Target: DNA polymerase III PolC-type

Target sequence: MGLDFTAIDFETANSSSASACSVGLARVRDGRVVASEGWLIRPPDGHDRFFEINVGIHGIRASDVDTAQTWSEQLPRLLDFVGDDVLVAHNAGFDMRVLRSACEATGHVPPPARYLCSVHVARKTYDLPSYRLPFVAAAAGHLDFAHHDATADALACAQIVIDAAARAGAGDLIELAMLLGVRIPQIPQPVPASAA

Starting nanobody, numbered sequentially: QVQLVESGGGLVQAGGSLRLSCTASGYSLSIFAMAWYRQAPGKERELVAAIGRAGGTNYADSVKGRFTISRDNTKNTVSLQMDSLKPEDTAVYYCNAARALRGPSDLEEFWGQGTQVTVSS

Predicted structure:
Amino acid sequence: MGLDFTAIDFETANSSSASACSVGLARVRDGRVVASEGWLIRPPDGHDRFFEINVGIHGIRASDVDTAQTWSEQLPRLLDFVGDDVLVAHNAGFDMRVLRSACEATGHVPPPARYLCSVHVARKTYDLPSYRLPFVAAAAGHLDFAHHDATADALACAQIVIDAAARAGAGDLIELAMLLGVRIPQIPQPVPASAA
Amino acid sequence: QVQLVESGGGLVQAGGSLRLSCTASGYSLSIFAMAWYRQAPGKERELVAAIGRAGGTNYADSVKGRFTISRDNTKNTVSLQMDSLKPEDTAVYYCNAARALRGPSDLEEFWGQGTQVTVSS
Repeated sequence: MGLDFTAIDFETANSSSASACSVGLARVRDGRVVASEGWLIRPPDGHDRFFEINVGIHGIRASDVDTAQTWSEQLPRLLDFVGDDVLVAHNAGFDMRVLRSACEATGHVPPPARYLCSVHVARKTYDLPSYRLPFVAAAAGHLDFAHHDATADALACAQIVIDAAARAGAGDLIELAMLLGVRIPQIPQPVPASAA
Repeated sequence: QVQLVESGGGLVQAGGSLRLSCTASGYSLSIFAMAWYRQAPGKERELVAAIGRAGGTNYADSVKGRFTISRDNTKNTVSLQMDSLKPEDTAVYYCNAARALRGPSDLEEFWGQGTQVTVSS
């Protein structure tokens, strides 16, 4: 009965939505970060080429993930961390597409989690020239973080939503979404073959 | 268990006013975020106005400046003052109470039965 969620951030090896090469997670309970984790991921076969522009952004190279768990191997750890939480991400459509696509590419059904976009929250909370993560995090009073590190980015995203809830006087995520007029959609689920 | 009861609907001429009220028996509304939704025939239900536990508000663009949501926790009521009514405001209006339980994806939510508002030209 408080402001509870898990912030999530993925880095990707290339333009494929299935090419996750790291994940960062921050669990929020009662408006406070209570746990954070992050790890490297070896992207699925067919989605594992590392583009120079992506490496330039996040610093993760193919050699860094050679011994990392595959998507399938790390997925139970990810799902155990997030549990039944609403997922929060900055530009959340991207991160939810990564989660969904990597699951589908490896034969897993994506979790039916609901999600909230911290960009959408920020547009209703702050008047800024840019809603990219560093600008919004600074407006939320969260400075001095290693942007493009997945764990640091997830933590920054969590702090944005915590600050927005405090400014709105919202005691939980449902109340925040109602007060800001922001949706909490569900991750798209695959259409059952029999329904097609 | 929680029964939300709406009142104040009816027929009104364009430009007129109505005040909707919502209350619950046997349960305090003070722990919920409250909202009014509406549904016109052949359309999806849409948010009209919301009010948080601390009094913050949000309005659909189509009703801003014309509708005012308020709550009175001592009377256990939520109200929607609807001024400058237009024919396109014609709909069934539903009271909604919501809060998170035991985690962010666990929702406690209640709906009223709805009250008809009809705005004639």

All structures and binding effects here were computational predictions, and none was measured experimentally.

## Round 1

With glycine 52 to tryptophan and arginine 99 to lysine, predicted affinity fell far below that of the starting design, the first incumbent. No reliable binding pose emerged. Gly52 in CDR2 had lain beside target Glu175 and Leu179, where an indole may not have fitted, although the CDR3 mutation near target Met1 and Asp172 could also have mattered.

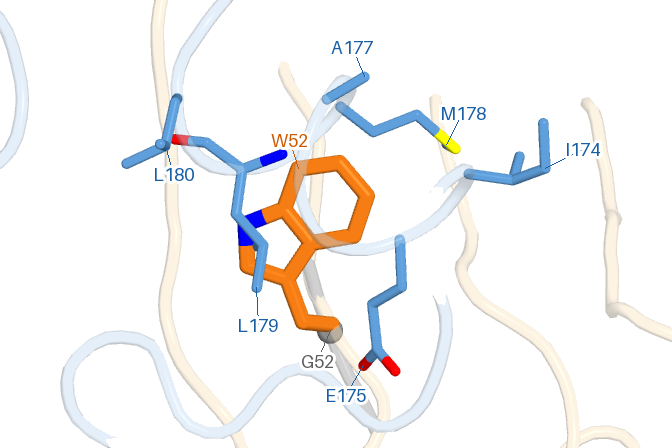
Glycine 52 to tryptophan, overlaid on the earlier pose near target Glu175, Met178 and Leu179, with the old side chain gray, the new one orange and target residues blue. Each close-up shows one of several predicted models, with close polar atoms joined by dashes; the text goes by what most predictions agree on, which may be fewer bonds.

## Round 2

Alanine 33 to glutamate with leucine 101 to isoleucine computed as strongly negative for binding, and the complex could not be placed with confidence. Ala33 in CDR1 had rested against target Glu175 and Met178, so a carboxylate there risked charge repulsion and poor solvation. Leu101 in CDR3 had only grazed target Met1.

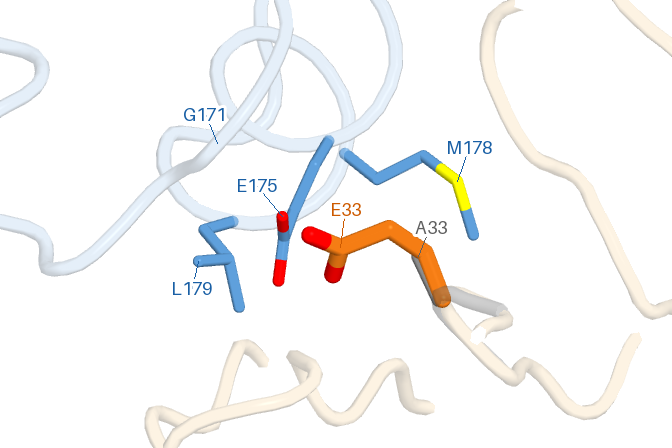
Alanine 33 to glutamate, overlaid on the earlier pose near target Glu175 and Met178.

## Round 3

When glycine 52 to serine and alanine 54 to glycine were introduced, the predicted verdict was severe impairment. The pose became uncertain. Both CDR2 residues had lightly touched target Glu175, and such faint contacts did not explain the loss.

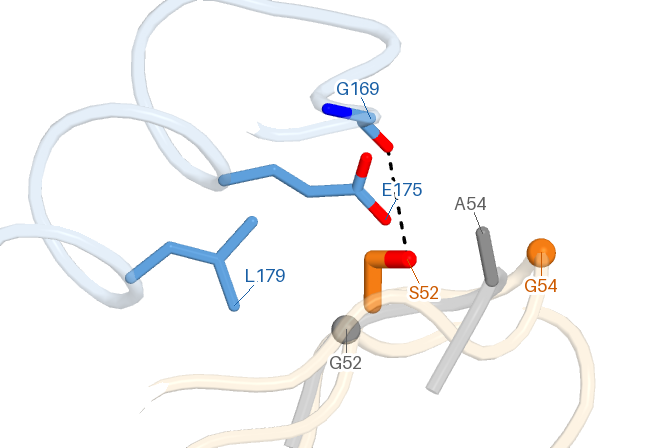
Glycine 52 to serine and alanine 54 to glycine, with target Gly169, Glu175 and Leu179.

## Round 4

The variant with phenylalanine 32 to tyrosine and alanine 100 to phenylalanine was annotated as lowering predicted affinity. In CDR3, Phe100 reached target Val86 and Ile174 but gave up alanine's packing and backbone hydrogen bond with target Asp172. CDR1 position 32 made no persistent contact either way, though an indirect effect remained possible. The starting design stayed the incumbent.

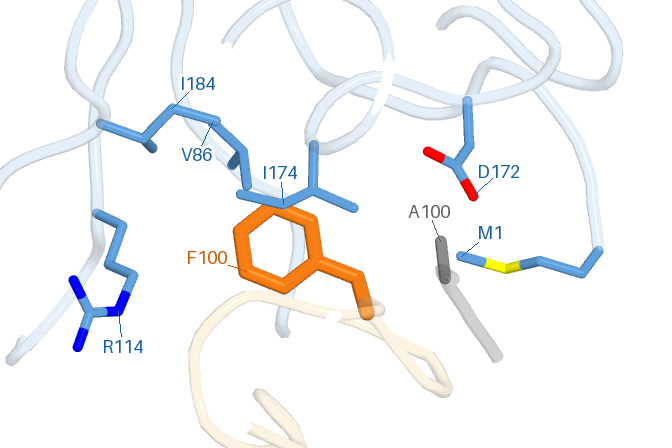
Alanine 100 to phenylalanine, with target Val86, Asp172 and Ile174.

## Round 5

Next came asparagine 58 to glycine with alanine 100 to phenylalanine, which helped predicted binding. Phe100 settled against target Met1, Leu173 and Ile174, a greasy patch suited to an aromatic ring. In CDR2, Gly58 lost asparagine's hydrogen bond to the target Met178 backbone and most of its contact with Leu179. However, binder Ala50 now met target Leu179 and binder Ala98 met target Met178, suggesting a closer fit. Both mutations entered the new incumbent.

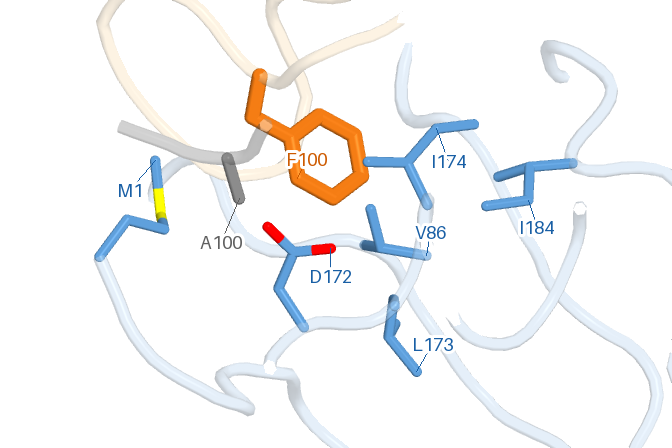
Alanine 100 to phenylalanine, with target Met1, Leu173 and Ile174.

## Round 6

Alanine 35 to leucine with alanine 54 to proline left modelled binding far weaker than the incumbent's. No dependable pose was found. Leucine may have crowded the CDR1 site beside target Met178, or proline may have distorted CDR2 near target Glu175.

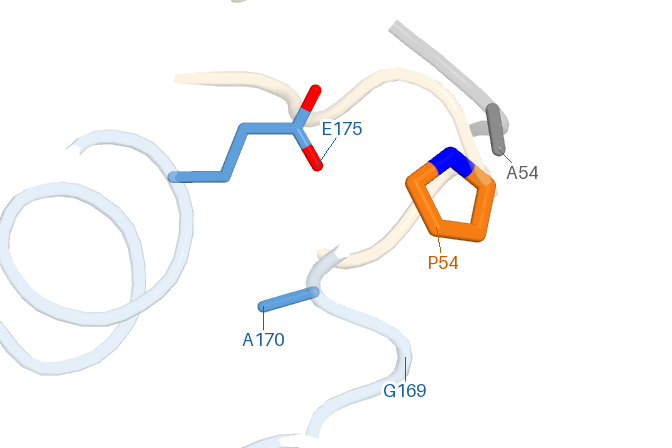
Alanine 54 to proline, with target Gly169, Ala170 and Glu175.

## Round 7

With methionine 34 to tryptophan and isoleucine 51 to methionine, expected affinity fell. Position 34 in CDR1 still only brushed target Met178, as position 51 in CDR2 did target Leu179, and binder Arg53 even gained packing against target Glu175. The contacts did not account for the decline, but both positions usually face a nanobody's core, which may have been disturbed.

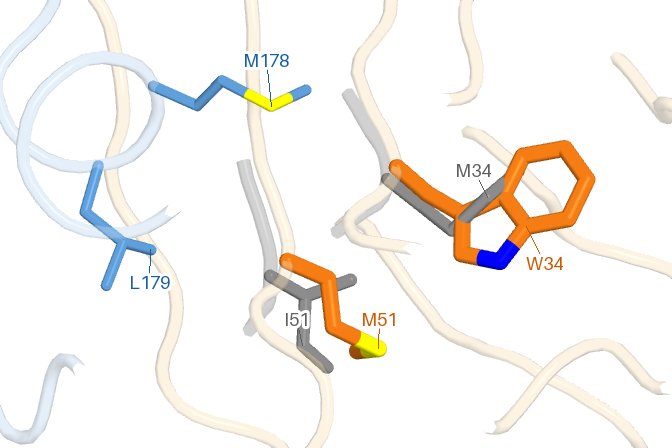
Methionine 34 to tryptophan and isoleucine 51 to methionine, with target Met178 and Leu179.

## Round 8

Computed against the incumbent, alanine 33 to valine with proline 104 to valine was negative for binding. Val33 kept alanine's contacts, and binder Leu47 gained one with target Met178. In CDR3, however, Pro104 had nestled against target Met1, Asp4, Asp85 and Val86, whereas valine merely skimmed Asp84. Losing the rigid ring and its packing seemed the likelier cause.

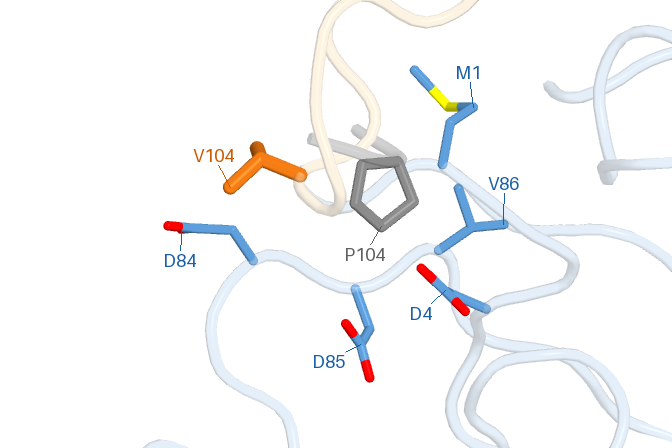
Proline 104 to valine, with target Met1, Asp4, Asp84, Asp85 and Val86.

## Round 9

Introducing glycine 52 to asparagine and glycine 103 to alanine brought a large predicted impairment. The model gave no trustworthy pose. Asparagine may have been too bulky beside target Glu175 and Leu179, or the CDR3 turn near target Met1 may have needed glycine's backbone freedom.

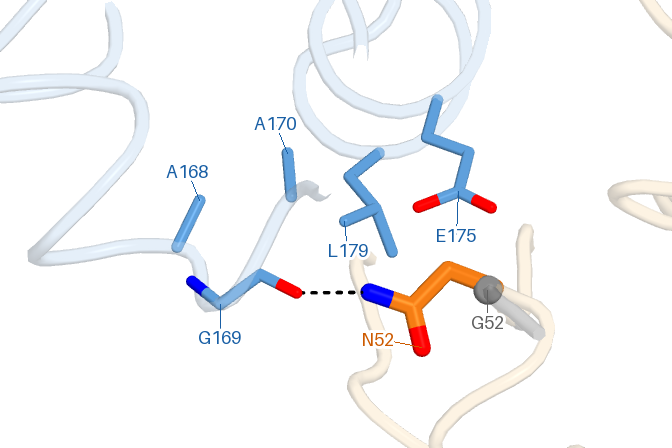
Glycine 52 to asparagine, with target Gly169, Glu175 and Leu179.

## Round 10

The variant with methionine 34 to phenylalanine and leucine 107 to tryptophan was classed as sharply lowering computed affinity. Trp107 in CDR3 kept leucine's contact with target Ile174 and added Arg114 and Ile184, while Phe34 remained marginal to target Met178. The wider contact left the result unexplained, though an aromatic at position 34 had now twice accompanied a decline.

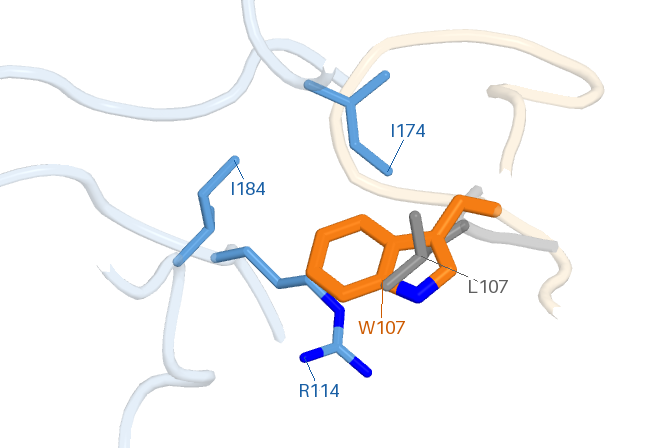
Leucine 107 to tryptophan, with target Arg114, Ile174 and Ile184.

## Round 11

Then came glycine 103 to tryptophan with leucine 107 to tryptophan, which badly hurt predicted binding. Trp103 lay against target Asp84, and Trp107 again spanned target Arg114, Ile174 and Ile184, but binder Ala33 lost its packing with target Glu175. The bulkier CDR3 may have levered the nanobody away from that helix.

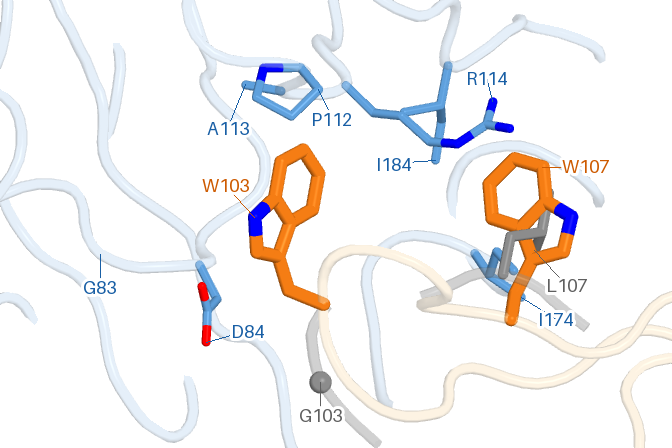
Glycine 103 and leucine 107 to tryptophan, with target Asp84, Arg114, Ile174 and Ile184.

## Round 12

Alanine 33 to tyrosine with alanine 35 to valine made modelled binding deteriorate steeply. No convincing pose remained. Both alanines had faced target Met178, and enlarging them together probably left too little room for its helix.

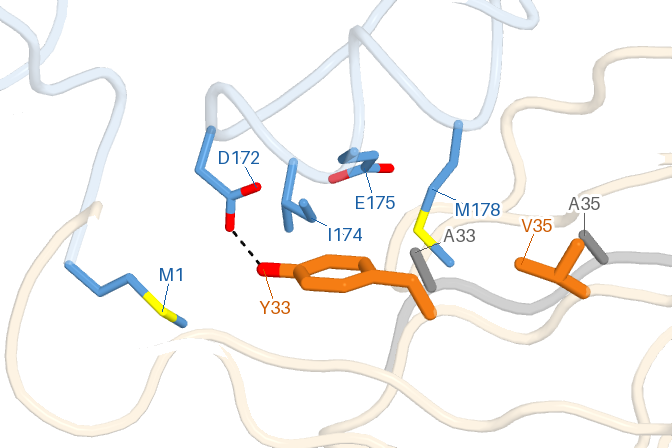
Alanine 33 to tyrosine and alanine 35 to valine, with target Ile174, Glu175 and Met178.

## Round 13

When the binder carried alanine 35 to proline and phenylalanine 100 to tyrosine, predicted affinity dropped greatly. Pro35 and binder Leu47 gained contact with target Met178, but binder Ala33 and Ala98 lost theirs. Tyr100 kept target Met1 and Ile174 but lost Leu173. Proline may have disrupted its strand, or the hydroxyl may have suited the nonpolar patch poorly.

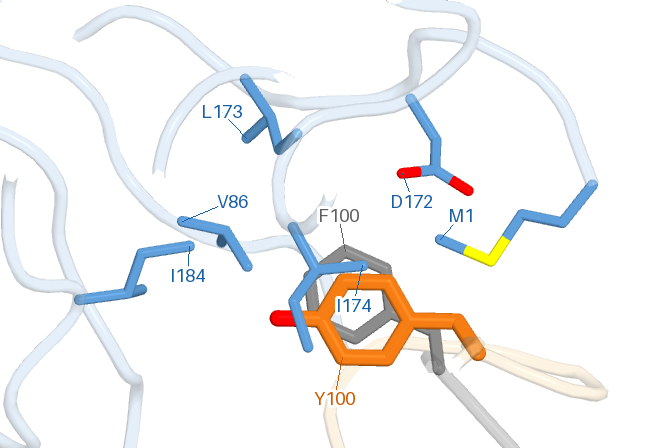
Phenylalanine 100 to tyrosine, with target Met1, Leu173 and Ile174.

## Round 14

Alanine 33 to glycine with glycine 58 to asparagine computed as heavily negative for binding. The pose was unresolved. Position 33 gave up the methyl that had touched target Glu175 and Met178. Asn58 had been compatible with the starting pose, which cast suspicion on Gly33, although the background now differed. The round 5 design remained the incumbent.

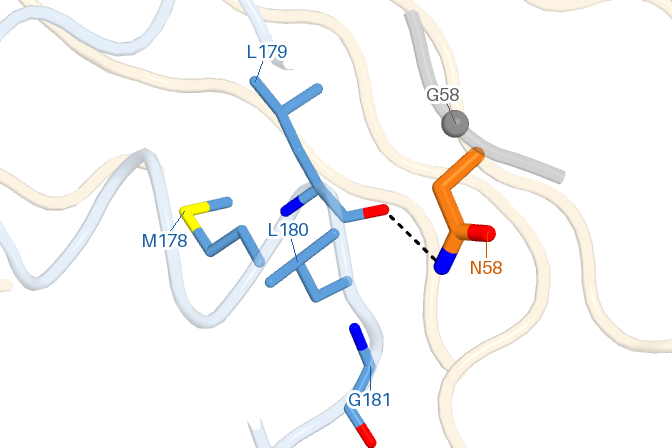
Glycine 58 to asparagine, with target Met178, Leu179 and Gly181.

## Round 15

On introducing glycine 52 to serine and phenylalanine 100 to glutamine, the predicted verdict was improvement. Ser52 hydrogen-bonded to the target Gly169 backbone and pressed against Glu175 and Leu179, which glycine had scarcely reached. Gln100 kept target Ile174 and traded Met1 and Leu173 for Asp172. Serine's small polar side chain plausibly helped, so its showing in round 3 may have reflected Gly54 or the earlier background. Both mutations were carried forward.

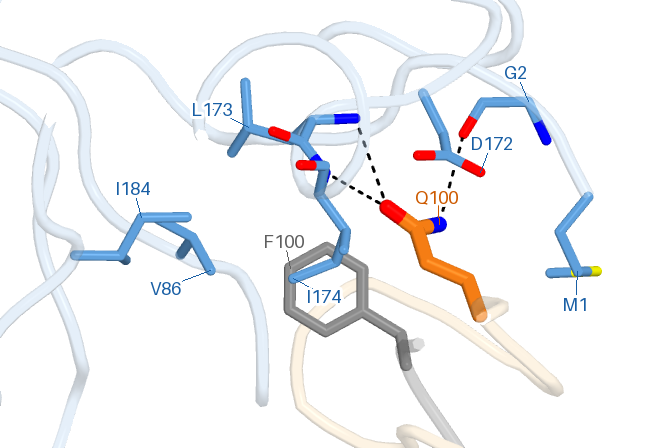
Phenylalanine 100 to glutamine, with target Asp172, Leu173 and Ile174.

## Round 16

The variant with glycine 58 to methionine and leucine 101 to tyrosine was annotated as greatly lowering expected affinity. It had no credible pose. Both residues had been at the fringe of contact, Gly58 by target Leu179 and Leu101 by target Met1, and either larger replacement could have obstructed the approach.

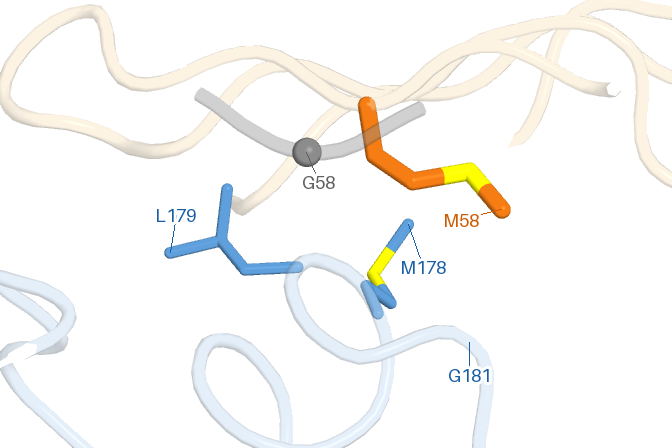
Glycine 58 to methionine, with target Met178, Leu179 and Gly181.

## Round 17

Glycine 56 to alanine with glutamine 100 to phenylalanine helped predicted binding. In CDR2, Ala56 firmed up a faint contact with target Gly169. Phe100 kept target Asp172 and Ile174 and added Val86 and Leu173. Binder Leu47 gained target Gly181, and binder Ala98 gained target Ile174. This added packing apparently outweighed Ser52 losing its hydrogen bond and its contact with target Leu179, and Pro104 losing target Val86. Both mutations were kept.

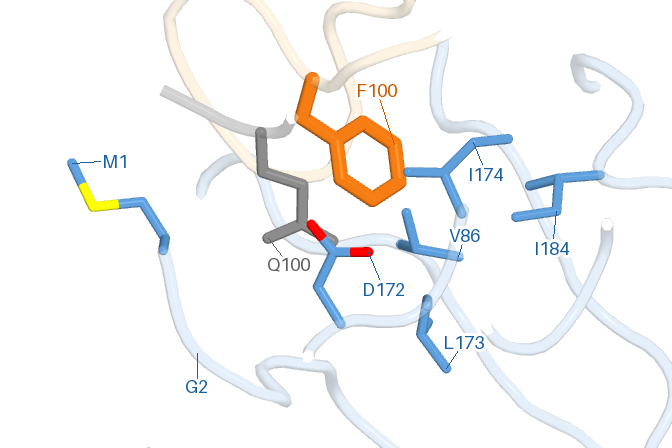
Glutamine 100 to phenylalanine, with target Val86, Asp172, Leu173 and Ile174.

## Final design and target preferences

The round 17 design was the best overall, with a confidently modelled interface and far better predicted binding than the start. It carried glycine 52 to serine, glycine 56 to alanine, asparagine 58 to glycine and alanine 100 to phenylalanine.

Final sequence: QVQLVESGGGLVQAGGSLRLSCTASGYSLSIFAMAWYRQAPGKERELVAAISRAGATGYADSVKGRFTISRDNTKNTVSLQMDSLKPEDTAVYYCNAARFLRGPSDLEEFWGQGTQVTVSS

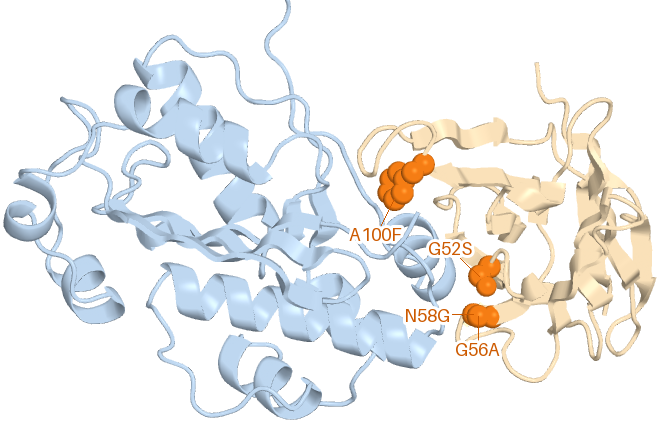
The final complex, with the target pale blue, the binder pale orange and side chains differing from the start as orange spheres.

Because mutations came in pairs, preferences at single positions remained inferences. The predictions favored a close fit around the target helix bearing Ile174, Glu175, Met178 and Leu179, lined by the binder's small Ala33, Ala50, Ser52 and Ala98. Binder Ala56 and framework Leu47 met the flanking target Gly169 and Gly181, and glycine was favored at binder position 58. Binder Arg53, never mutated, supplied the positive charge for salt bridges with target Asp172 and Glu175.

In CDR3, the predictions favored phenylalanine at 100 against target Val86, Leu173 and Ile174, though glutamine was tolerated. They also favored rigid Pro104 against target Asp85 and moderately sized Leu107 against target Arg114 and Ile174, while binder Ser105 hydrogen-bonded to the target Asp84 backbone.

The models disfavored variants that replaced binder Ala33, Ala35, Ala54 or Gly103, went larger than serine at 52, or put an aromatic at 34 or tryptophan at 107. Snug packing by small side chains around the helix was generally predicted to serve better than added bulk.